Engineer: The target is nodulation protein S (NodS) from Legionella, possibly a single domain of it, and the binder is a 66-residue minibinder.

Target sequence: MRNKEADFFEAMYKKDPDPWKFASSEYELNRYKQIYNALNYKYYDLILEPACSIGVLTEQLSTLANSVKAFDISSRAVSLATKRCAHLSNVSISCNSIEDYSIERNADLIILSEIGYYFDSKRWRKIVTHLIEKSPKSTIFLASHWLGYSQDHNISGDEVHLIIHSINELSFEYGERNANFRIDRWKKK

Starting binder: MEEKYLAKLEEFSENFDDFSDEEQIENALEIYDLLTDWTESAPDLSDAEKQEAYRQYKIKMIKLFS

Structure prediction before any mutation:
């Protein structure tokens, strides 16, 4: 069975191994630095990173944990991320959808970076509610999203974060917002 | 620059199903080149605005090719 989306991503990543400019963007590199600051440079046992793309943030997160488990829906992105992270013994990358992902091992940090606005509010609430319900007490959730308008985003970056914030099982710990993106951190009660 | 990219993206999106499978990919890659040309030659775009333009292109292509 042929998948048009997979064919497009394969062609795109063949043309440019960093087609969304995650590795070379000053904006993205600054955002990653701010994520580090928002985590207070703490060390974790297991970090879960949905929608890891080509693994640029994944590689950086590997310095903050015993293990990083990352995934993306694109098999080509997973292949590139695996190549990028091949020198890291503590990184595991798989091809999964966040909507169908089954947590096999409890993470103490879950990173929700640049993923929420691909979903409408009902689907996003369902996803984050499931992740929170399946996580033990004290699990840290960190989210970071672009705040700009896009007619192709189903919800805004602010709405992504408001949905997470509305979940009573979470205790808000830290927030930072500028013109371009926001970062929020919560702990499961 | 911006106008050419946006016009080509809109035209492709509206007529997507009229292209063969091969033409769909070829046009998407040509439009990506226009995106790169625009963002590299636009002195008044911030790094954040350039990054968002790439995100918008990616999202559009996901929707078209899904």
């Amino acid at each position: 069975m042929r998948n048009k989306e997979a064919d497009f991503f394969e062609a795109m990543y063949k043309k440019d191994p960093d087609p969304w400019k995650f590795a070379s963007s000053e904006y993205e590199l600054n955002r990653y630095k701010q994520i580090y600051n928002a985590l207070n440079y703490k060390y974790y046992d297991l970090i879960l990173e949905p929608a890891c793309s080509i693994g640029v943030l994944t590689e950086q997160l590997s310095t903050l944990a015993n293990s990083v488990k990352a995934f993306d829906i694109s098999s080509r992105a997973v292949s590139l991320a695996t190549k990028r992270c091949a020198h890291l013994s503590n990184v595991s990358i798989s091809c999964n959808s966040i909507e169908d992902y089954s947590i096999e091992r409890n993470a103490d940090l879950i990173i929700l970076s640049e993923i929420g606005y691909y979903f409408d509010s009902k689907r996003w609430r369902k996803i984050v509610t499931h992740l929170i319900e399946k996580s033990p007490k004290s699990t840290i959730f960190l989210a970071s999203h672009w705040l700009g308008y896009s007619q192709d985003h189903n919800i805004s970056g602010d709405e992504v974060h408001l949905i997470i914030h509305s979940i009573n099982e979470l205790s808000f710990e830290y927030g930072e917002r500028n013109a371009n993106f926001r970062i929020d951190r919560w702990k499961k009660k | 620059m911006e106008e050419k990219y946006l016009a080509k993206l809109e035209e492709f999106s509206e007529n997507f199903d009229d292209f063969s499978d091969e033409e769909q990919i070829e046009n998407a890659l040509e439009i990506y080149d226009l995106l790169t040309d625009w963002t590299e030659s636009a002195p008044d775009l911030s790094d954040a605005e350039k990054q968002e333009a790439y995100r918008q292109y990616k999202i559009k292509m996901i929707k078209l090719f899904s």

Where do they meet?

Analyst: The binder's second and third helices lie against the target's N-terminal helix, the stretch from Asp16 to Glu28, and a patch including Tyr117, Trp146 and the Tyr149 to His153 loop. Every structure and outcome here is a computational prediction, with no assay behind it.

Engineer: The first trial is Tyr54Lys, in the binder's third helix. Does it raise, lower or preserve predicted binding?

Analyst: It raises it greatly, and this becomes the current lead. Tyr54 touches the target's Lys21, while lysine also reaches Trp20. Nearby, the binder's Gln51 loses its hydrogen bond to Ser25, and its Ile59 gains contact with Trp146. A slender, flexible chain may fit here better than a ring.

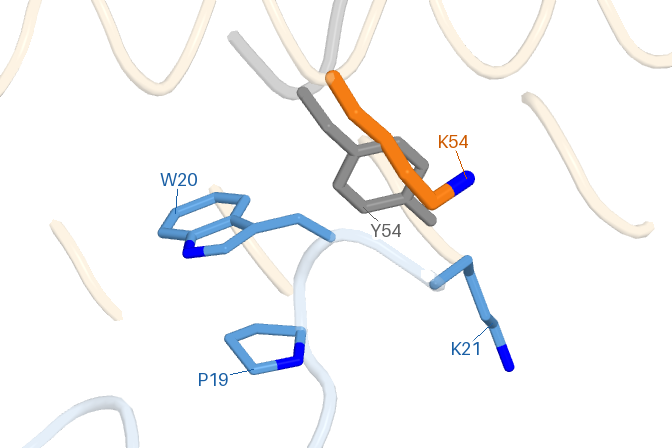
Tyr54Lys, with the old side chain gray, the new one orange, and target residues Pro19, Trp20 and Lys21 blue. Dashes in these pictures mark polar contacts in a single prediction; only those that persist from model to model count as bonds in the text.

Engineer: If Lys54Phe/Lys60Glu were made, would binding suffer?

Analyst: Yes, predicted binding suffers badly, and no reliable placement of the binder emerges. Position 54 becomes aromatic again, and an acid replaces Lys60, which forms a salt bridge with the target's Asp152. Either could be responsible.

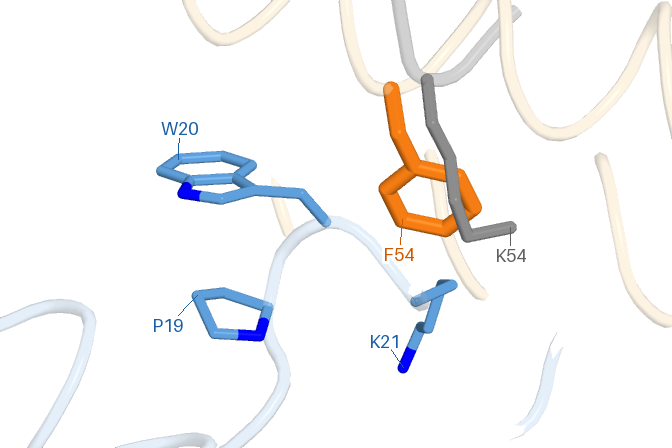
Lys54Phe beside the target's Pro19, Trp20 and Lys21.

Engineer: How would Tyr32Glu, in the second helix, alter engagement with the target?

Analyst: It weakens modelled engagement. Tyr32 lies against the target's Met12, Lys15, Asp16 and Pro19, hydrogen bonding to Asp16 and the Pro19 backbone. Glutamate keeps Met12 and pairs with Lys15, but loses those hydrogen bonds and puts negative charge near Asp16. The salt bridge apparently cannot compensate.

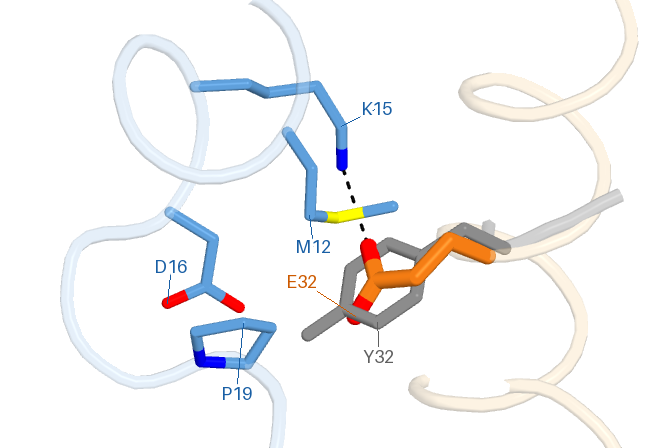
Tyr32Glu among the target's Met12, Lys15, Asp16 and Pro19.

Engineer: State how Ile59Ser/Ile62Phe alters the interaction.

Analyst: The predicted interaction is diminished. Ile59 nestles among the target's Tyr117, Trp146, Ser150, Asp152 and His153, whereas serine offers only a hydrogen bond to His153. Phe62 keeps the isoleucine's partners, Glu5, Phe9 and Tyr118. Lost packing at 59 is the likelier cause, though neither change appears alone.

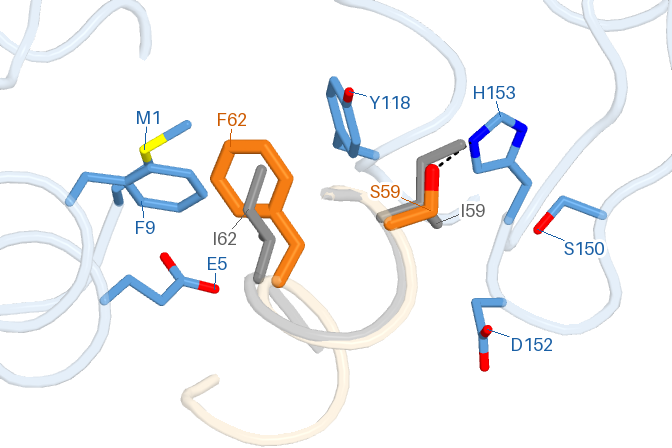
Ile59Ser/Ile62Phe with target residues including Glu5, Phe9, Tyr118 and His153.

Engineer: Does Leu29Ala/Ile62Arg reduce affinity?

Analyst: Yes, predicted affinity decreases. Shortening Leu29 gives up the target's Ala11 and Met12, leaving only Lys15. Arg62 forms a salt bridge with Glu5, but brings charge against Phe9 and Tyr118. Both changes may spoil nonpolar packing.

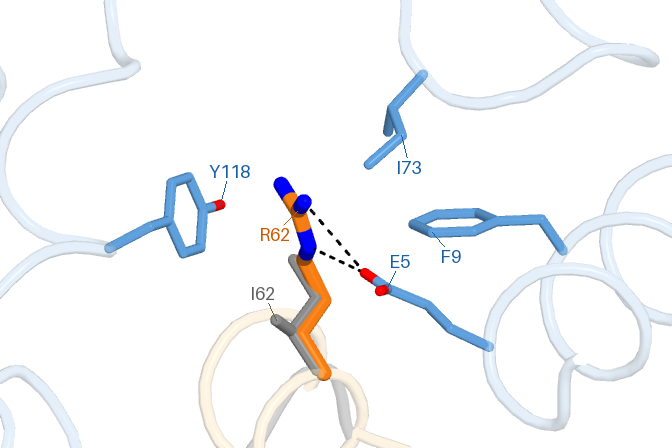
Ile62Arg near the target's Glu5, Phe9 and Tyr118.

Engineer: Does Ser66Val, at the binder's C-terminus, raise, lower or preserve binding?

Analyst: It lowers predicted binding sharply. Serine and valine both merely graze the target's Glu5. The binder's Ile59 loses touch with Trp146, but the contacts don't explain so large a drop.

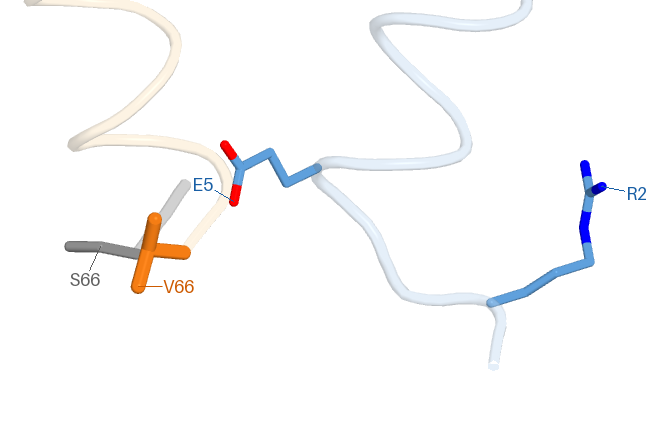
Ser66Val near the target's Arg2 and Glu5.

Engineer: Would binding suffer with Ile59Phe/Phe65Leu?

Analyst: No, it is predicted to improve, making this the current lead. Phe59 keeps the isoleucine's neighbors and adds the target's Tyr118, plausibly filling that aromatic pocket better. Leu65 still meets Lys4, Glu5 and Phe8, though a backbone hydrogen bond to Glu5 drops out. The binder's Leu29 also shifts from Lys15 to Phe8, and its Gln51 gains a hydrogen bond to Glu28. This trial cannot divide the credit.

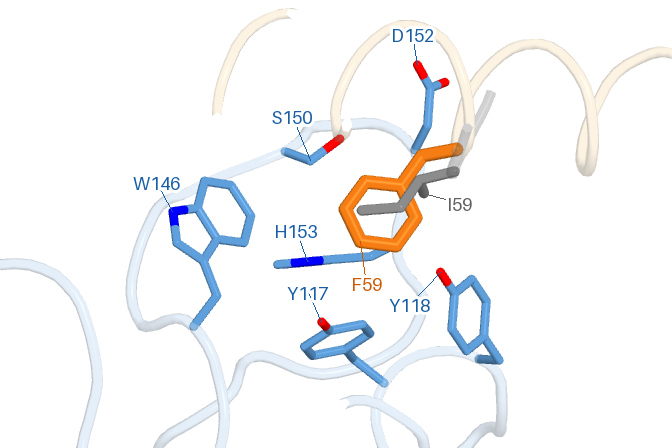
Ile59Phe among the target's Tyr117, Tyr118, Trp146 and His153.

Engineer: How would Asp47Glu, in the third helix, affect engagement?

Analyst: It weakens predicted engagement considerably. Asp47 hydrogen bonds to the target's Ser25 and the backbone of Glu26 and Tyr27. Glutamate hardly reaches any of them, and the binder's Gln51 loses Glu28. The charge is identical, so the extra methylene probably pushes the carboxylate out of position.

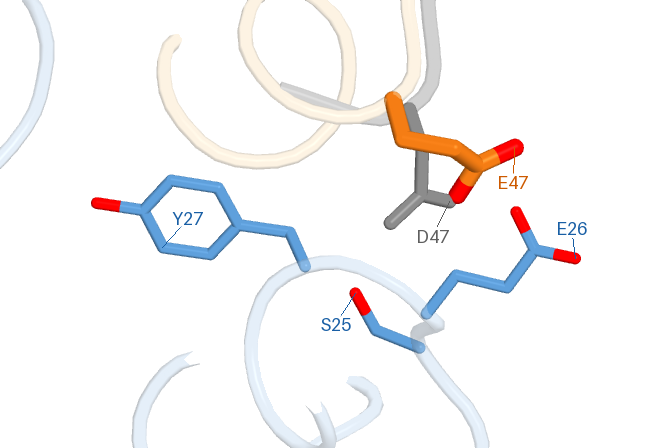
Asp47Glu beside the target's Ser25, Glu26 and Tyr27.

Engineer: State how Arg55Tyr alters the interaction.

Analyst: The computed interaction is greatly diminished. Arg55 runs along the target's Tyr27 and Trp146 and forms a salt bridge with Glu28. Tyrosine keeps Trp146 and hydrogen bonds to Glu114, but loses Tyr27 and the bridge, while the binder's Asp47 lets go of Ser25. This acidic spot seems to need a positive charge.

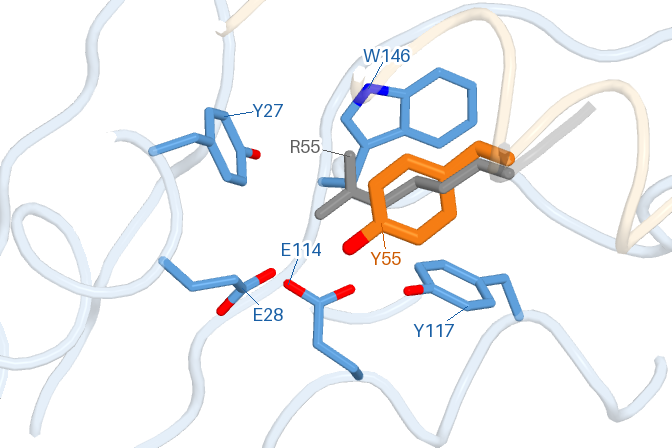
Arg55Tyr with the target's Tyr27, Glu28, Glu114 and Trp146.

Engineer: Does Leu29Ala/Lys60Arg reduce affinity?

Analyst: Yes, predicted affinity falls steeply. Ala29 abandons the target's Phe8, Ala11 and Met12 for Lys15, while Arg60 retains the salt bridge to Asp152 with less packing. Both pairs containing Leu29Ala fare worse, which casts suspicion on it without isolating it.

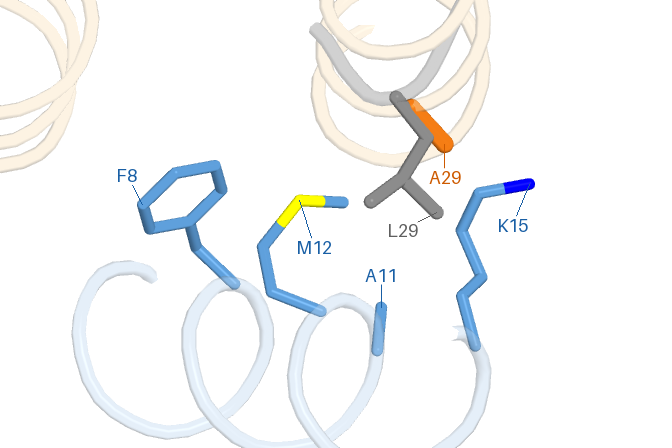
Leu29Ala facing the target's Phe8, Ala11, Met12 and Lys15.

Engineer: Does Ala28Val/Arg55Tyr raise, lower or preserve binding?

Analyst: It lowers predicted binding drastically, leaving no trustworthy model of the complex. Arg55Tyr is already damaging alone. Valine might crowd the target's Phe8, which Ala28 touches, but its share is unknown.

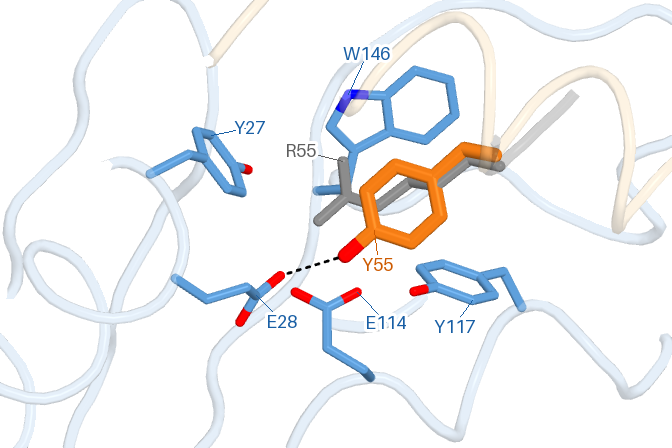
Arg55Tyr near the target's Tyr27, Glu28 and Trp146.

Engineer: If Gln51Lys were made, would binding suffer?

Analyst: Yes, modelled binding suffers heavily. Gln51 hydrogen bonds to the target's Glu28 and the Trp20 backbone. Lysine keeps the backbone bond and forms a salt bridge with Glu28, yet loses contact with Ser25. Farther along, the binder's Phe59 and Lys60 lose their contact and salt bridge, respectively, with Asp152. Lysine may shift how the whole helix sits.

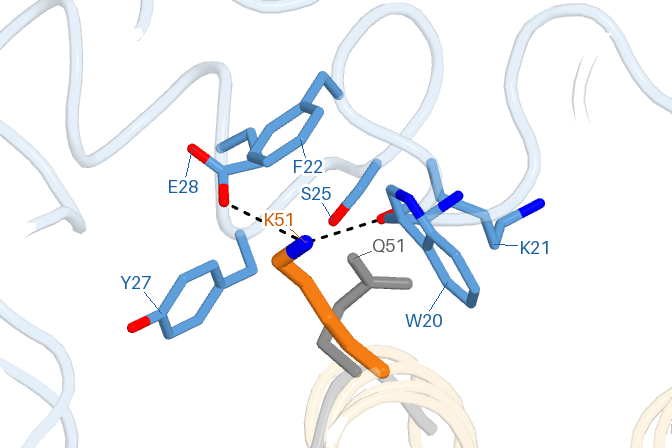
Gln51Lys among the target's Trp20, Ser25, Tyr27 and Glu28.

Engineer: How would Leu29Glu/Gln51Tyr affect engagement?

Analyst: It weakens predicted engagement severely, and the binder's position becomes too uncertain to read new contacts. An acid replaces the leucine facing the target's Phe8, Ala11 and Met12, and a bulky ring replaces glutamine's hydrogen-bonding amide. Either is a plausible cause.

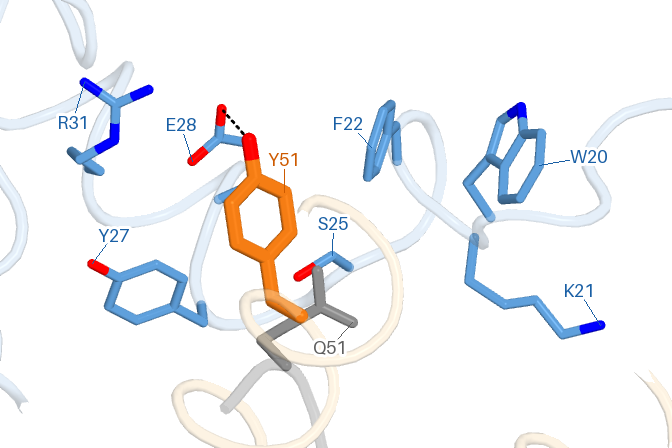
Gln51Tyr with the target's Trp20, Ser25, Tyr27 and Glu28.

Engineer: State how Lys54Arg alters the interaction.

Analyst: The predicted interaction is enhanced, and this becomes the current lead. Arginine touches the same target residues, Trp20 and Lys21, so the contacts don't explain the gain. It remains long and flexible, and its flat guanidinium group may sit better beside the tryptophan.

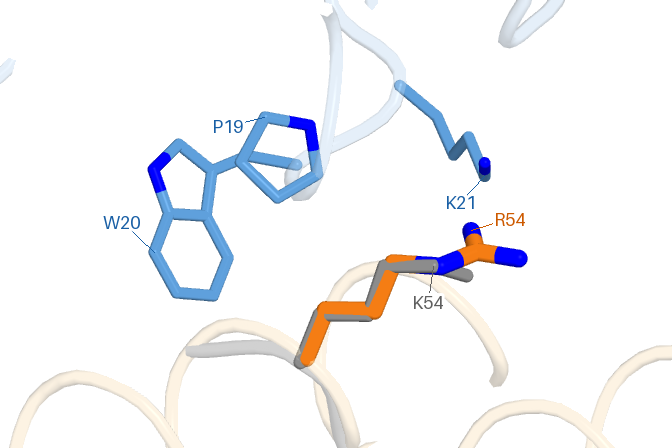
Lys54Arg beside the target's Pro19, Trp20 and Lys21.

Engineer: Does Leu65Phe reduce affinity?

Analyst: No, predicted affinity seems about steady, so Leu65 stays. Both side chains meet the target's Lys4, Glu5 and Phe8, and the backbone hydrogen bond to Glu5 is present in both models. This tolerance suggests that Phe59 supplies the gain in Ile59Phe/Phe65Leu.

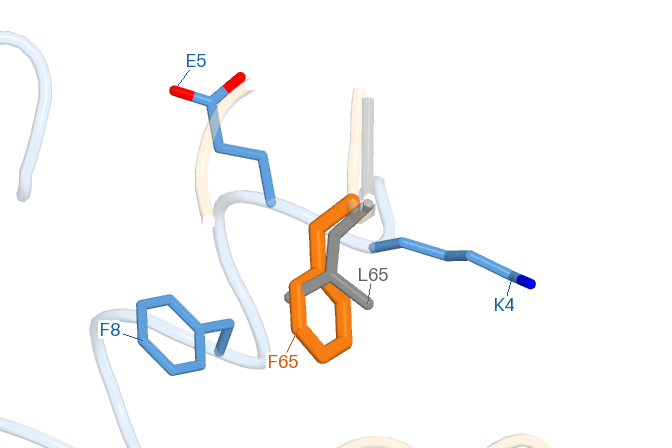
Leu65Phe against the target's Lys4, Glu5 and Phe8.

Engineer: Which design is best overall?

Analyst: The one carrying Tyr54Arg/Ile59Phe/Phe65Leu. It is predicted to bind far better than the start, with a confidently modelled interface.

Final binder: MEEKYLAKLEEFSENFDDFSDEEQIENALEIYDLLTDWTESAPDLSDAEKQEARRQYKFKMIKLLS

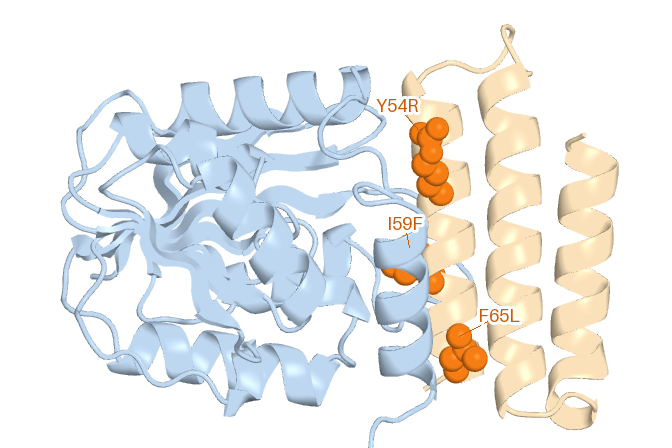
The final complex, with the target pale blue, the binder pale orange, and side chains that differ from the start as orange spheres.

Engineer: What does this target want from a binder?

Analyst: On the binder's third helix, the predictions favor a short acid at 47 for the target's Ser25 to Tyr27 stretch, glutamine at 51, and arginine at 55 for Glu28. They prefer a long, basic chain at 54 beside Trp20, arginine especially, and probably phenylalanine at 59 in the aromatic pocket. Position 65 accepts leucine or phenylalanine.

On the second helix, they favor Tyr32, which combines packing with hydrogen bonds. Paired changes give weaker support for keeping the binder's Leu29 and Ile62 against nonpolar surfaces and Lys60 opposite the target's Asp152.

They argue against lengthening Asp47, tyrosine at 54 or 55 and, for unclear reasons, valine at 66. They also discourage trading a well-fitted contact for a new salt bridge, as Tyr32Glu and Gln51Lys do.